# Reading the interface between a minibinder and PilT

A phenylalanine sits on a helix of PilT, from the Microgenomates group, with other aromatic rings nearby and charged side chains around it. This patch is the target site for a 64-residue minibinder.

Target sequence: MIVLDTSTLVRFFTRDDESKARKVKILLESDEELLLIDAVVMELIYTLIRVYGQSKDQILEIFRFLLSRANIQINSELRKAIKVYEEENISITDSLLVIYGQNNKIASFDDKLLKIKGTKGIWK

Starting binder: MKKIKNELHFALFLIGWDILEEEIAEIKKDNPGISDKELIKKIQELMKPIYKIMRIFHKEIEKL

Modelled complex:
């Protein structure tokens, strides 16, 4: 199993280094079993938006690409969070909080987050 | 059918990726000596319409 790093995926999705981007393309086209952990996804999305100016529509296409690969392992909670992110006008991080908040209480001062059905704040 | 839809999503993204490769080569050809910062900015501008087209096709794929 090969663990994907944020910088590796940034090369592929931004093409800011063509030589490295091509190496990543070959890896993503391979049958290698790949692990994509939550922390890497969050850092990737933050970098793509804040540093490279990508839009939510671009992020959604990136998620569709990553989810299209059976050999890329992604946590089930994050898979659910991507659906929330697509459907709601909230960040991917807040989408993950919504998923975890379905079965847990949330310590948050964010009124928008607490208004989502199924969430329970601890200070209400 | 889900496997076929996933294969179509994968292929569509890589087609867009290959188109972008040709366009990047044109930018470098038309702008010799371009800085890395300016090149990256131009690449991100090019990606926007390509991703819009991908989104249209992905919606059609989901209708299958």
């Amino acid at each position: 199993m090969i663990v994907l790093d944020t910088s590796t995926l940034v090369r592929f999705f931004t093409r800011d280094d063509e030589s490295k981007a091509r190496k990543v393309k070959i890896l993503l086209e391979s049958d290698e079993e790949l692990l994509l952990i939550d922390a890497v996804v969050m850092e990737l999305i933050y970098t793509l938006i804040r540093v490279y100016g990508q839009s939510k529509d671009q992020i959604l296409e990136i998620f569709r690409f990553l989810l299209s690969r059976a050999n890329i392992q992604i946590n089930s909670e994050l898979r659910k969070a991507i659906k929330v992110y697509e459907e709601e006008n909230i960040s991917i991080t807040d989408s993950l909080l919504v998923i975890y908040g379905q079965n847990n209480k949330i310590a948050s001062f964010d009124d928008k987050l607490l208004k989502i059905k199924g969430t329970k704040g601890i200070w209400k | 059918m889900k496997k076929i839809k996933n294969e179509l999503h994968f292929a569509l993204f890589l087609i867009g990726w290959d188109i972008l490769e040709e366009e990047i080569a044109e930018i470098k050809k038309d702008n010799p000596g371009i800085s890395d910062k300016e090149l990256i900015k131009k690449i991100q501008e090019l990606m926007k319409p390509i991703y819009k087209i991908m989104r249209i096709f992905h919606k059609e794929i989901e209708k299958l």

The structures and outcomes described here are computed predictions that no measurement has verified.

The binder's first helix crosses that phenylalanine, target F65, and reaches target F12, R15 and K25. Its second helix runs from target D16 and Y52 to E61 and R64. Each variant is made from the parent, meaning the best design so far, and is compared with it. Edits always name binder residues.

## 1. H9Y + A11K + H58R

Judged against the parent, H9Y + A11K + H58R is predicted to confer improved binding. On the first helix, H9 rests against target R64. The longer Y9 keeps that contact, reaches target F65, and hydrogen-bonds to target E61 and its backbone. On the second helix, R58 replaces a hydrogen bond to target E61 with a salt bridge, despite the like charge of target R64 nearby. Position 11 makes no lasting contact. No single edit can claim the gain, and all three carry forward.

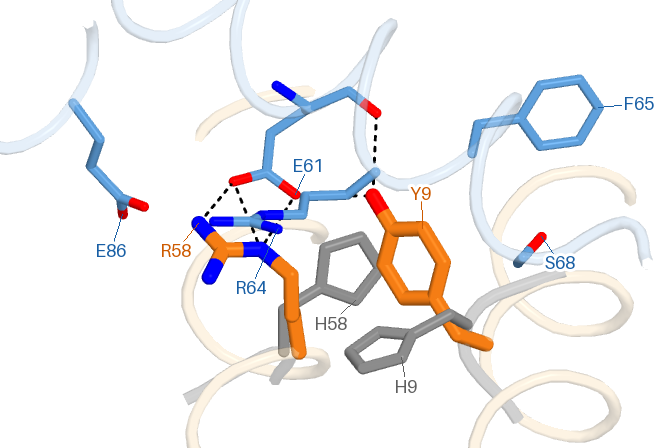
H9Y and H58R near target E61, R64 and F65, with old side chains gray, new ones orange and target residues blue. These views use one predicted model apiece and draw its polar contacts as dashes; some don't hold up in repeat predictions, and the text doesn't count them.

## 2. Y9Q + I43N + M54R

Scoring of Y9Q + I43N + M54R places its predicted binding far below the parent's. No reliable complex emerges, so the new contacts are unknown. The edits remove the ring beside target R64 and F65, along with second-helix hydrophobic side chains that graze target T14, R15 and E61. Any of these changes could be responsible.

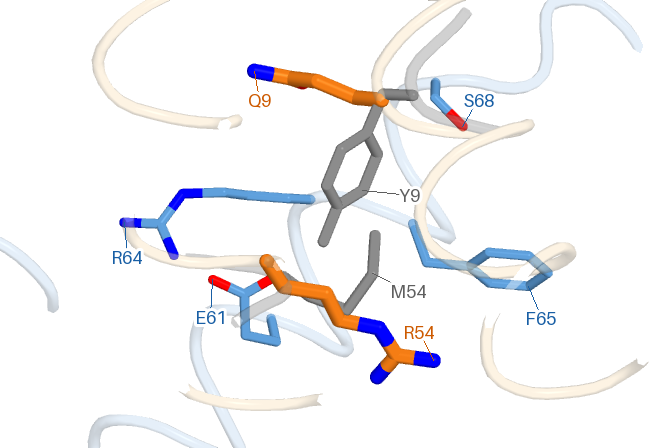
Y9Q and M54R with target E61, R64, F65 and S68.

## 3. I43P

Under I43P, the interface is expected to become weaker. Proline touches more than isoleucine does, meeting target T14, D16 and Y52. However, binder Q44 loses its hydrogen bonds to target Q54 and the T14 backbone, and binder I40 leaves target Y52. Proline lacks the amide hydrogen a helix needs, so it may distort the stretch that positions these neighbors.

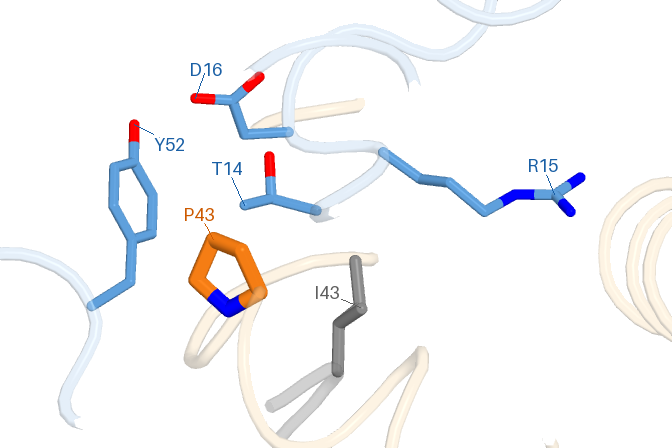
I43P with target T14, R15, D16 and Y52.

## 4. E21D

Computed for E21D: tighter binding to the target. In the parent, this first-helix glutamate only brushes target R15, E18 and R22. Aspartate forms salt bridges with both arginines, although target E18 lies close. The charge is unchanged, so the likely advantage is that a shorter, less flexible side chain places it better. E21D joins the parent.

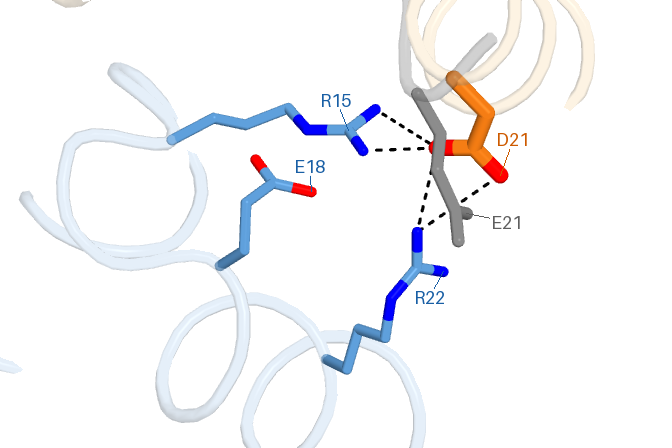
E21D with target R15, E18 and R22.

## 5. I40F

For the I40F variant, binding probably deteriorates sharply. On the second helix, I40 lies against target D16 and Y52. Phenylalanine keeps these contacts and adds target T14, but binder Q44 loses its contact with T14 and its hydrogen bond to target Q54. The ring may be too bulky to share this corner with Q44.

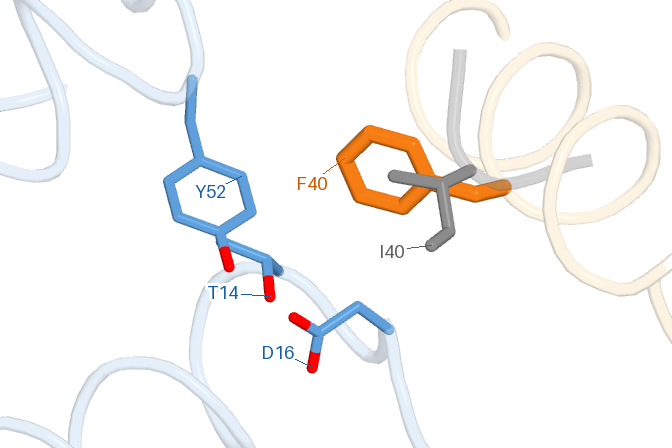
I40F with target T14, D16 and Y52.

## 6. Y9K

Judged against the parent, Y9K is predicted to confer essentially no change in binding. Lysine gives up the tyrosine's hydrogen bonds to target E61 and its packing with R64 and F65, and only skims target S68. Binder F13 and Q44 gain contacts, which may compensate. The parent keeps Y9, but its convincing-looking interactions appear dispensable.

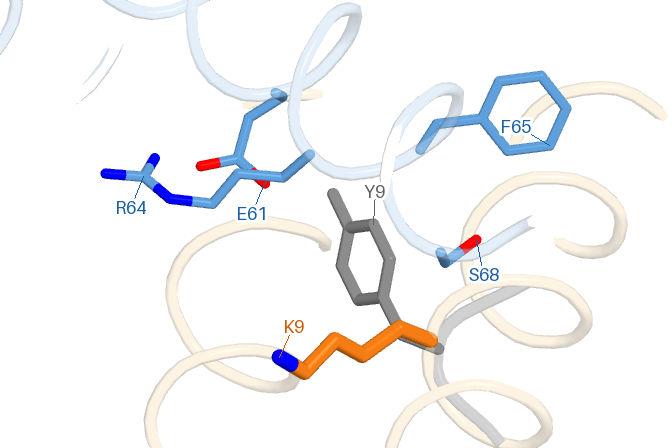
Y9K with target E61, R64, F65 and S68.

## 7. M47Q

Scoring of M47Q puts its predicted binding well below the parent's. From the second helix, methionine nestles against target F13, T14 and R15. Glutamine trades that packing for a hydrogen bond to the target F13 backbone, and binder Y9 loses its hold on target E61 and R64. A polar amide is costly to take out of water, and the new bond probably cannot repay that cost.

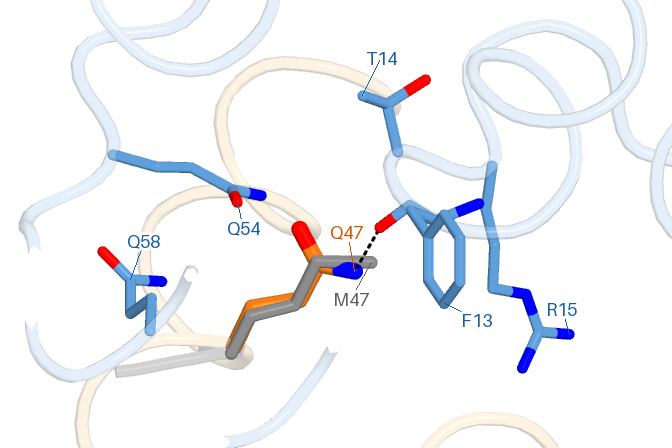
M47Q with target F13, T14, R15, Q54 and Q58.

## 8. R58Q

Under R58Q, the modelled interface becomes weaker. The parent's arginine forms salt bridges with target E61 and E86 while lying along target R64. Glutamine keeps only the R64 contact. This suggests that attraction to the glutamates outweighs repulsion from the neighboring arginine.

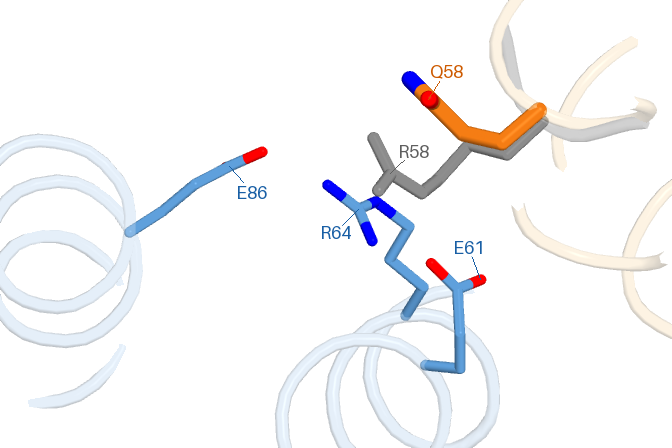
R58Q with target E61, R64 and E86.

## 9. Y51E

Computed for Y51E: much weaker binding, with no dependable placement of the binder. On the second helix, Y51 covers target Q58, E61 and I62. Glutamate removes the broad ring and would bring a negative charge toward target E61, either of which could explain the loss.

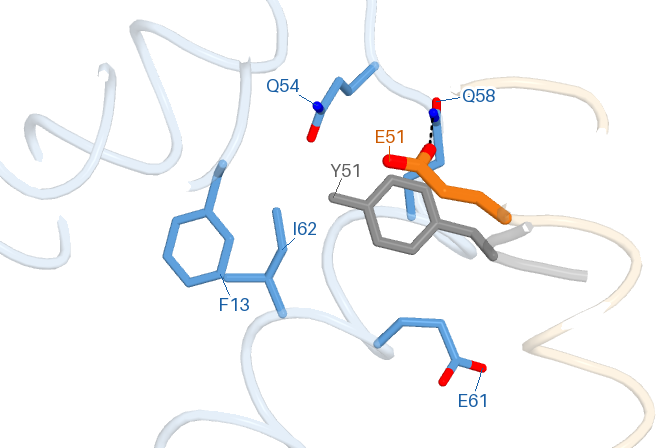
Y51E with target F13, Q54, Q58, E61 and I62.

## 10. F10E + D21S + M47P

For the F10E + D21S + M47P variant, binding probably deteriorates severely, and the model cannot settle on a complex. F10E puts an acid where a first-helix ring meets target E29, F65 and R69. D21S removes the charge that pairs with target R15 and R22, while M47P puts proline inside a helix. Their effects cannot be separated.

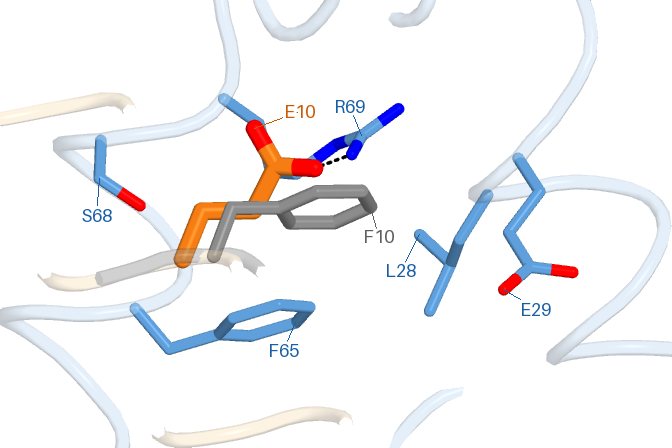
F10E with target L28, E29, F65, S68 and R69.

## 11. F13L + D18N + R58K

Judged against the parent, F13L + D18N + R58K is predicted to confer greatly diminished binding. The docking is too uncertain to read. Each edit looks conservative, yet leucine removes a first-helix ring from target F13 and F65, and asparagine cannot keep the salt bridge to target K25. Lysine keeps its charge but may not span target E61 and E86 as arginine does.

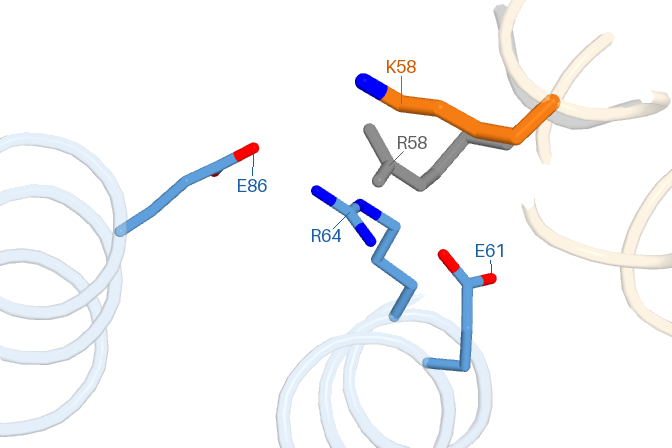
R58K with target E61, R64 and E86.

## 12. N6T + F10K + W17I

Scoring of N6T + F10K + W17I leaves its predicted binding far beneath the parent's, without a trustworthy structure. Binder W17 spreads across target F12, R15, A21, R22 and K25 and hydrogen-bonds to the F12 backbone, which isoleucine's side chain cannot do. F10K swaps another ring for a positive charge near target R69, and N6T alters a contact with target S68. The lost rings are plausible causes, though neither is isolated.

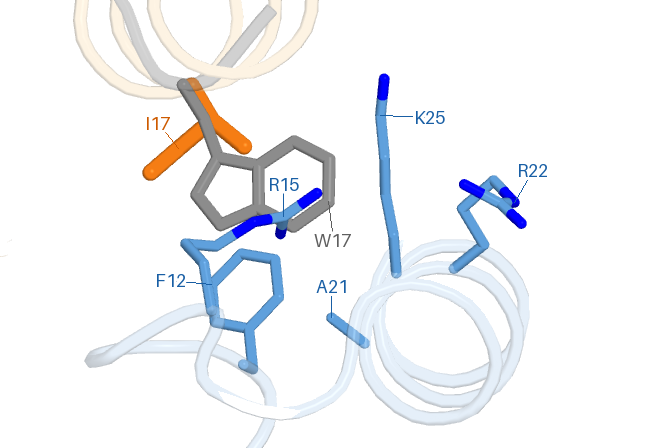
W17I with target F12, R15, A21, R22 and K25.

## 13. F13V

Under F13V, the interface is expected to become much weaker, and no clear binding arrangement is found. Here position 13 changes alone. Valine is hydrophobic but short and less suited to a helix, and it probably cannot fill the space between target F13 and F65.

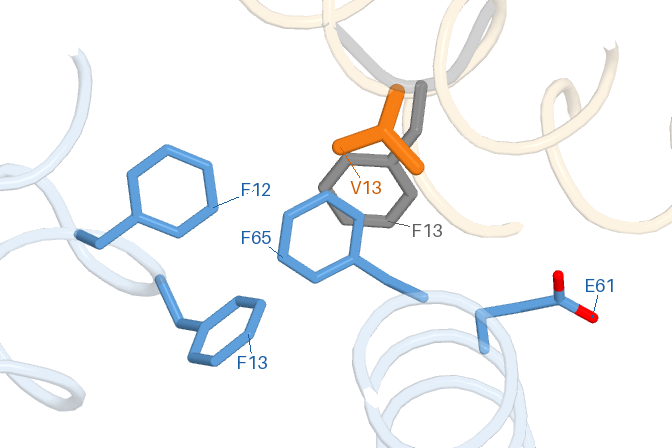
F13V with target F12, F13, E61 and F65.

## 14. D36K

Computed for D36K: tighter binding. On the second helix, D36 has no persistent target contact, and lysine only grazes target D16. Binder Q44 also gains contact with target Y52. These small changes explain little, but reversing the charge near the acidic target D16 and D17 may help at a distance. D36K is carried forward.

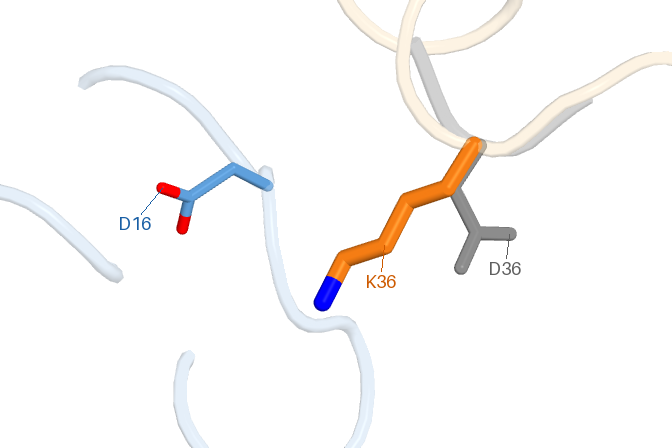
D36K with target D16.

## 15. F10Y

For the F10Y variant, binding probably deteriorates. Tyrosine keeps the contacts with target F65 and R69, and it touches target L28 and hydrogen-bonds to its backbone. However, both it and binder L14 lose contact with target E29. Accommodating the hydroxyl may shift the helix enough to outweigh the new bond.

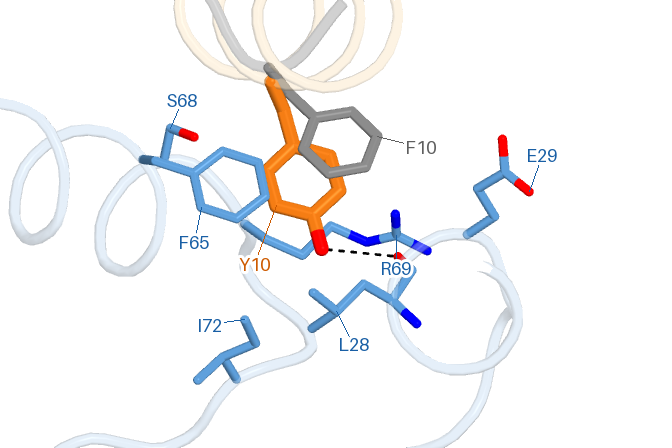
F10Y with target L28, E29, F65, S68, R69 and I72.

## 16. L14G

Judged against the parent, L14G is predicted to confer far weaker binding. On the first helix, leucine fills the space among target F12, K25, E29 and F65, whereas glycine makes only a glancing contact with K25. It probably leaves a cavity and loosens the helix as well.

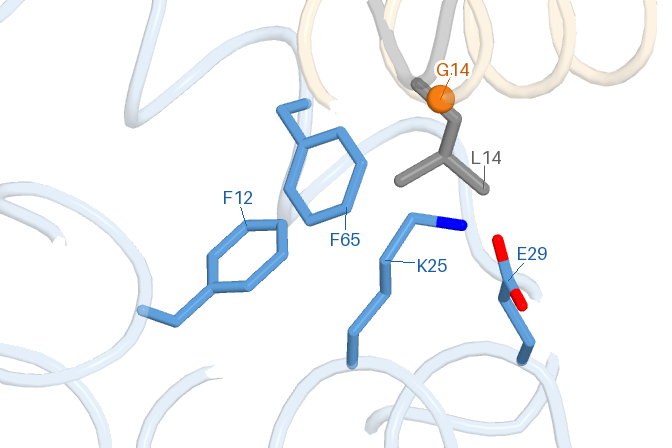
L14G with target F12, K25, E29 and F65.

## 17. L14Y + I24L + E62D

Scoring of L14Y + I24L + E62D places its predicted binding far below the parent's. Y14 meets the same target residues as leucine. Position 24 still brushes target R15 and E18, and D62 now brushes target R64. Binder Y9 loses its grip on target E61 and F65, perhaps a sign that the larger Y14 displaces the helix. The contacts do not establish a cause.

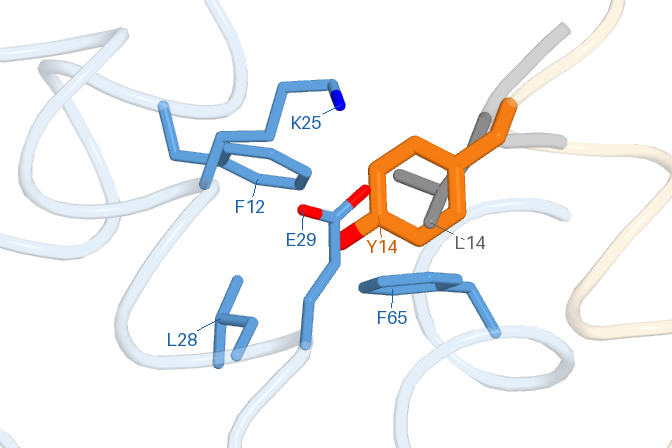
L14Y with target F12, K25, L28, E29 and F65.

## 18. I40F

Under I40F, now in the parent carrying K36, the modelled interface becomes much weaker. The ring touches target D16 and Y52, just as isoleucine does, but binder Q44 loses contact with target T14 and Y52, and binder M47 with target R15. Q44 is disturbed in both backgrounds, which supports crowding as the explanation.

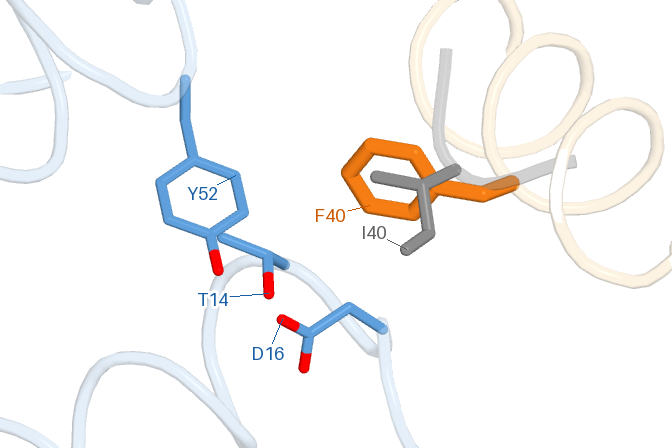
I40F with target T14, D16 and Y52.

## 19. F13Y

Computed for F13Y: much weaker binding. Tyrosine keeps the contacts with target F12, F13 and F65 and adds target E61 and I62, while binder Y9 lets go of target E61 and F65. Since Y9K is tolerated, that loss alone is an unlikely explanation. More plausibly, the hydroxyl fits poorly in this largely nonpolar space.

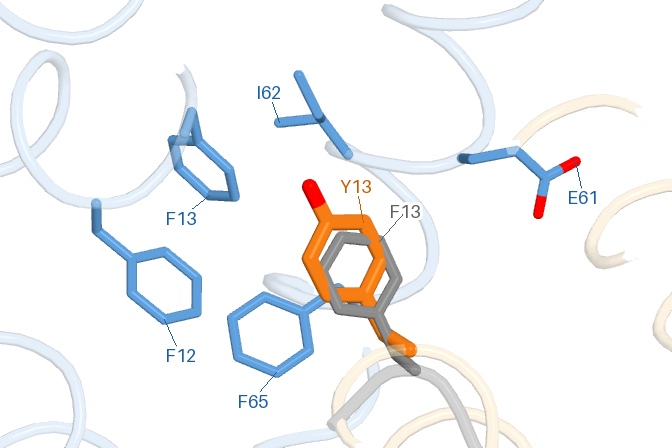
F13Y with target F12, F13, E61, I62 and F65.

## What this target wants from a binder

The best design carries H9Y + A11K + E21D + D36K + H58R. It is predicted to bind far better than the starting design, with a confidently modelled interface.

Final binder: MKKIKNELYFKLFLIGWDILDEEIAEIKKDNPGISKKELIKKIQELMKPIYKIMRIFRKEIEKL

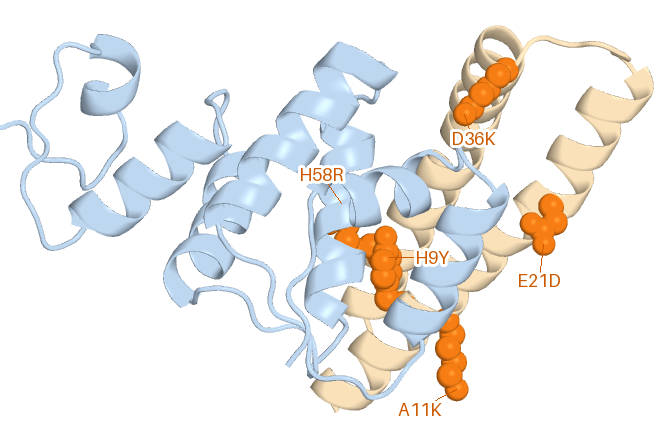
The final complex, with the target pale blue, the binder pale orange and side chains that differ from the start as orange spheres.

The predictions favor a closely fitted hydrophobic core. On the first helix, that means phenylalanine at binder positions 10 and 13 and leucine at 14, gathered around target F65. W17 adds a broad contact, although it is never edited alone. On the second helix, they favor compact I40 by target Y52, flexible nonpolar M47 by target F13, and aromatic Y51 over target I62, with room left for the hydrogen bonds of binder Q44.

Around that core, they favor complementary charge: aspartate at binder position 21 for target R15 and R22, arginine at 58 for target E61 and E86, and lysine at 36 near target D16. Position 9 accepts either tyrosine or lysine.

The changes to avoid, by these predictions, are shrinking the core side chains, adding hydroxyls to the phenylalanines, making position 47 polar or 51 acidic, enlarging 40, and putting proline within the second helix. Several such edits gain a contact yet lower predicted binding, so weigh each new interaction against what it displaces.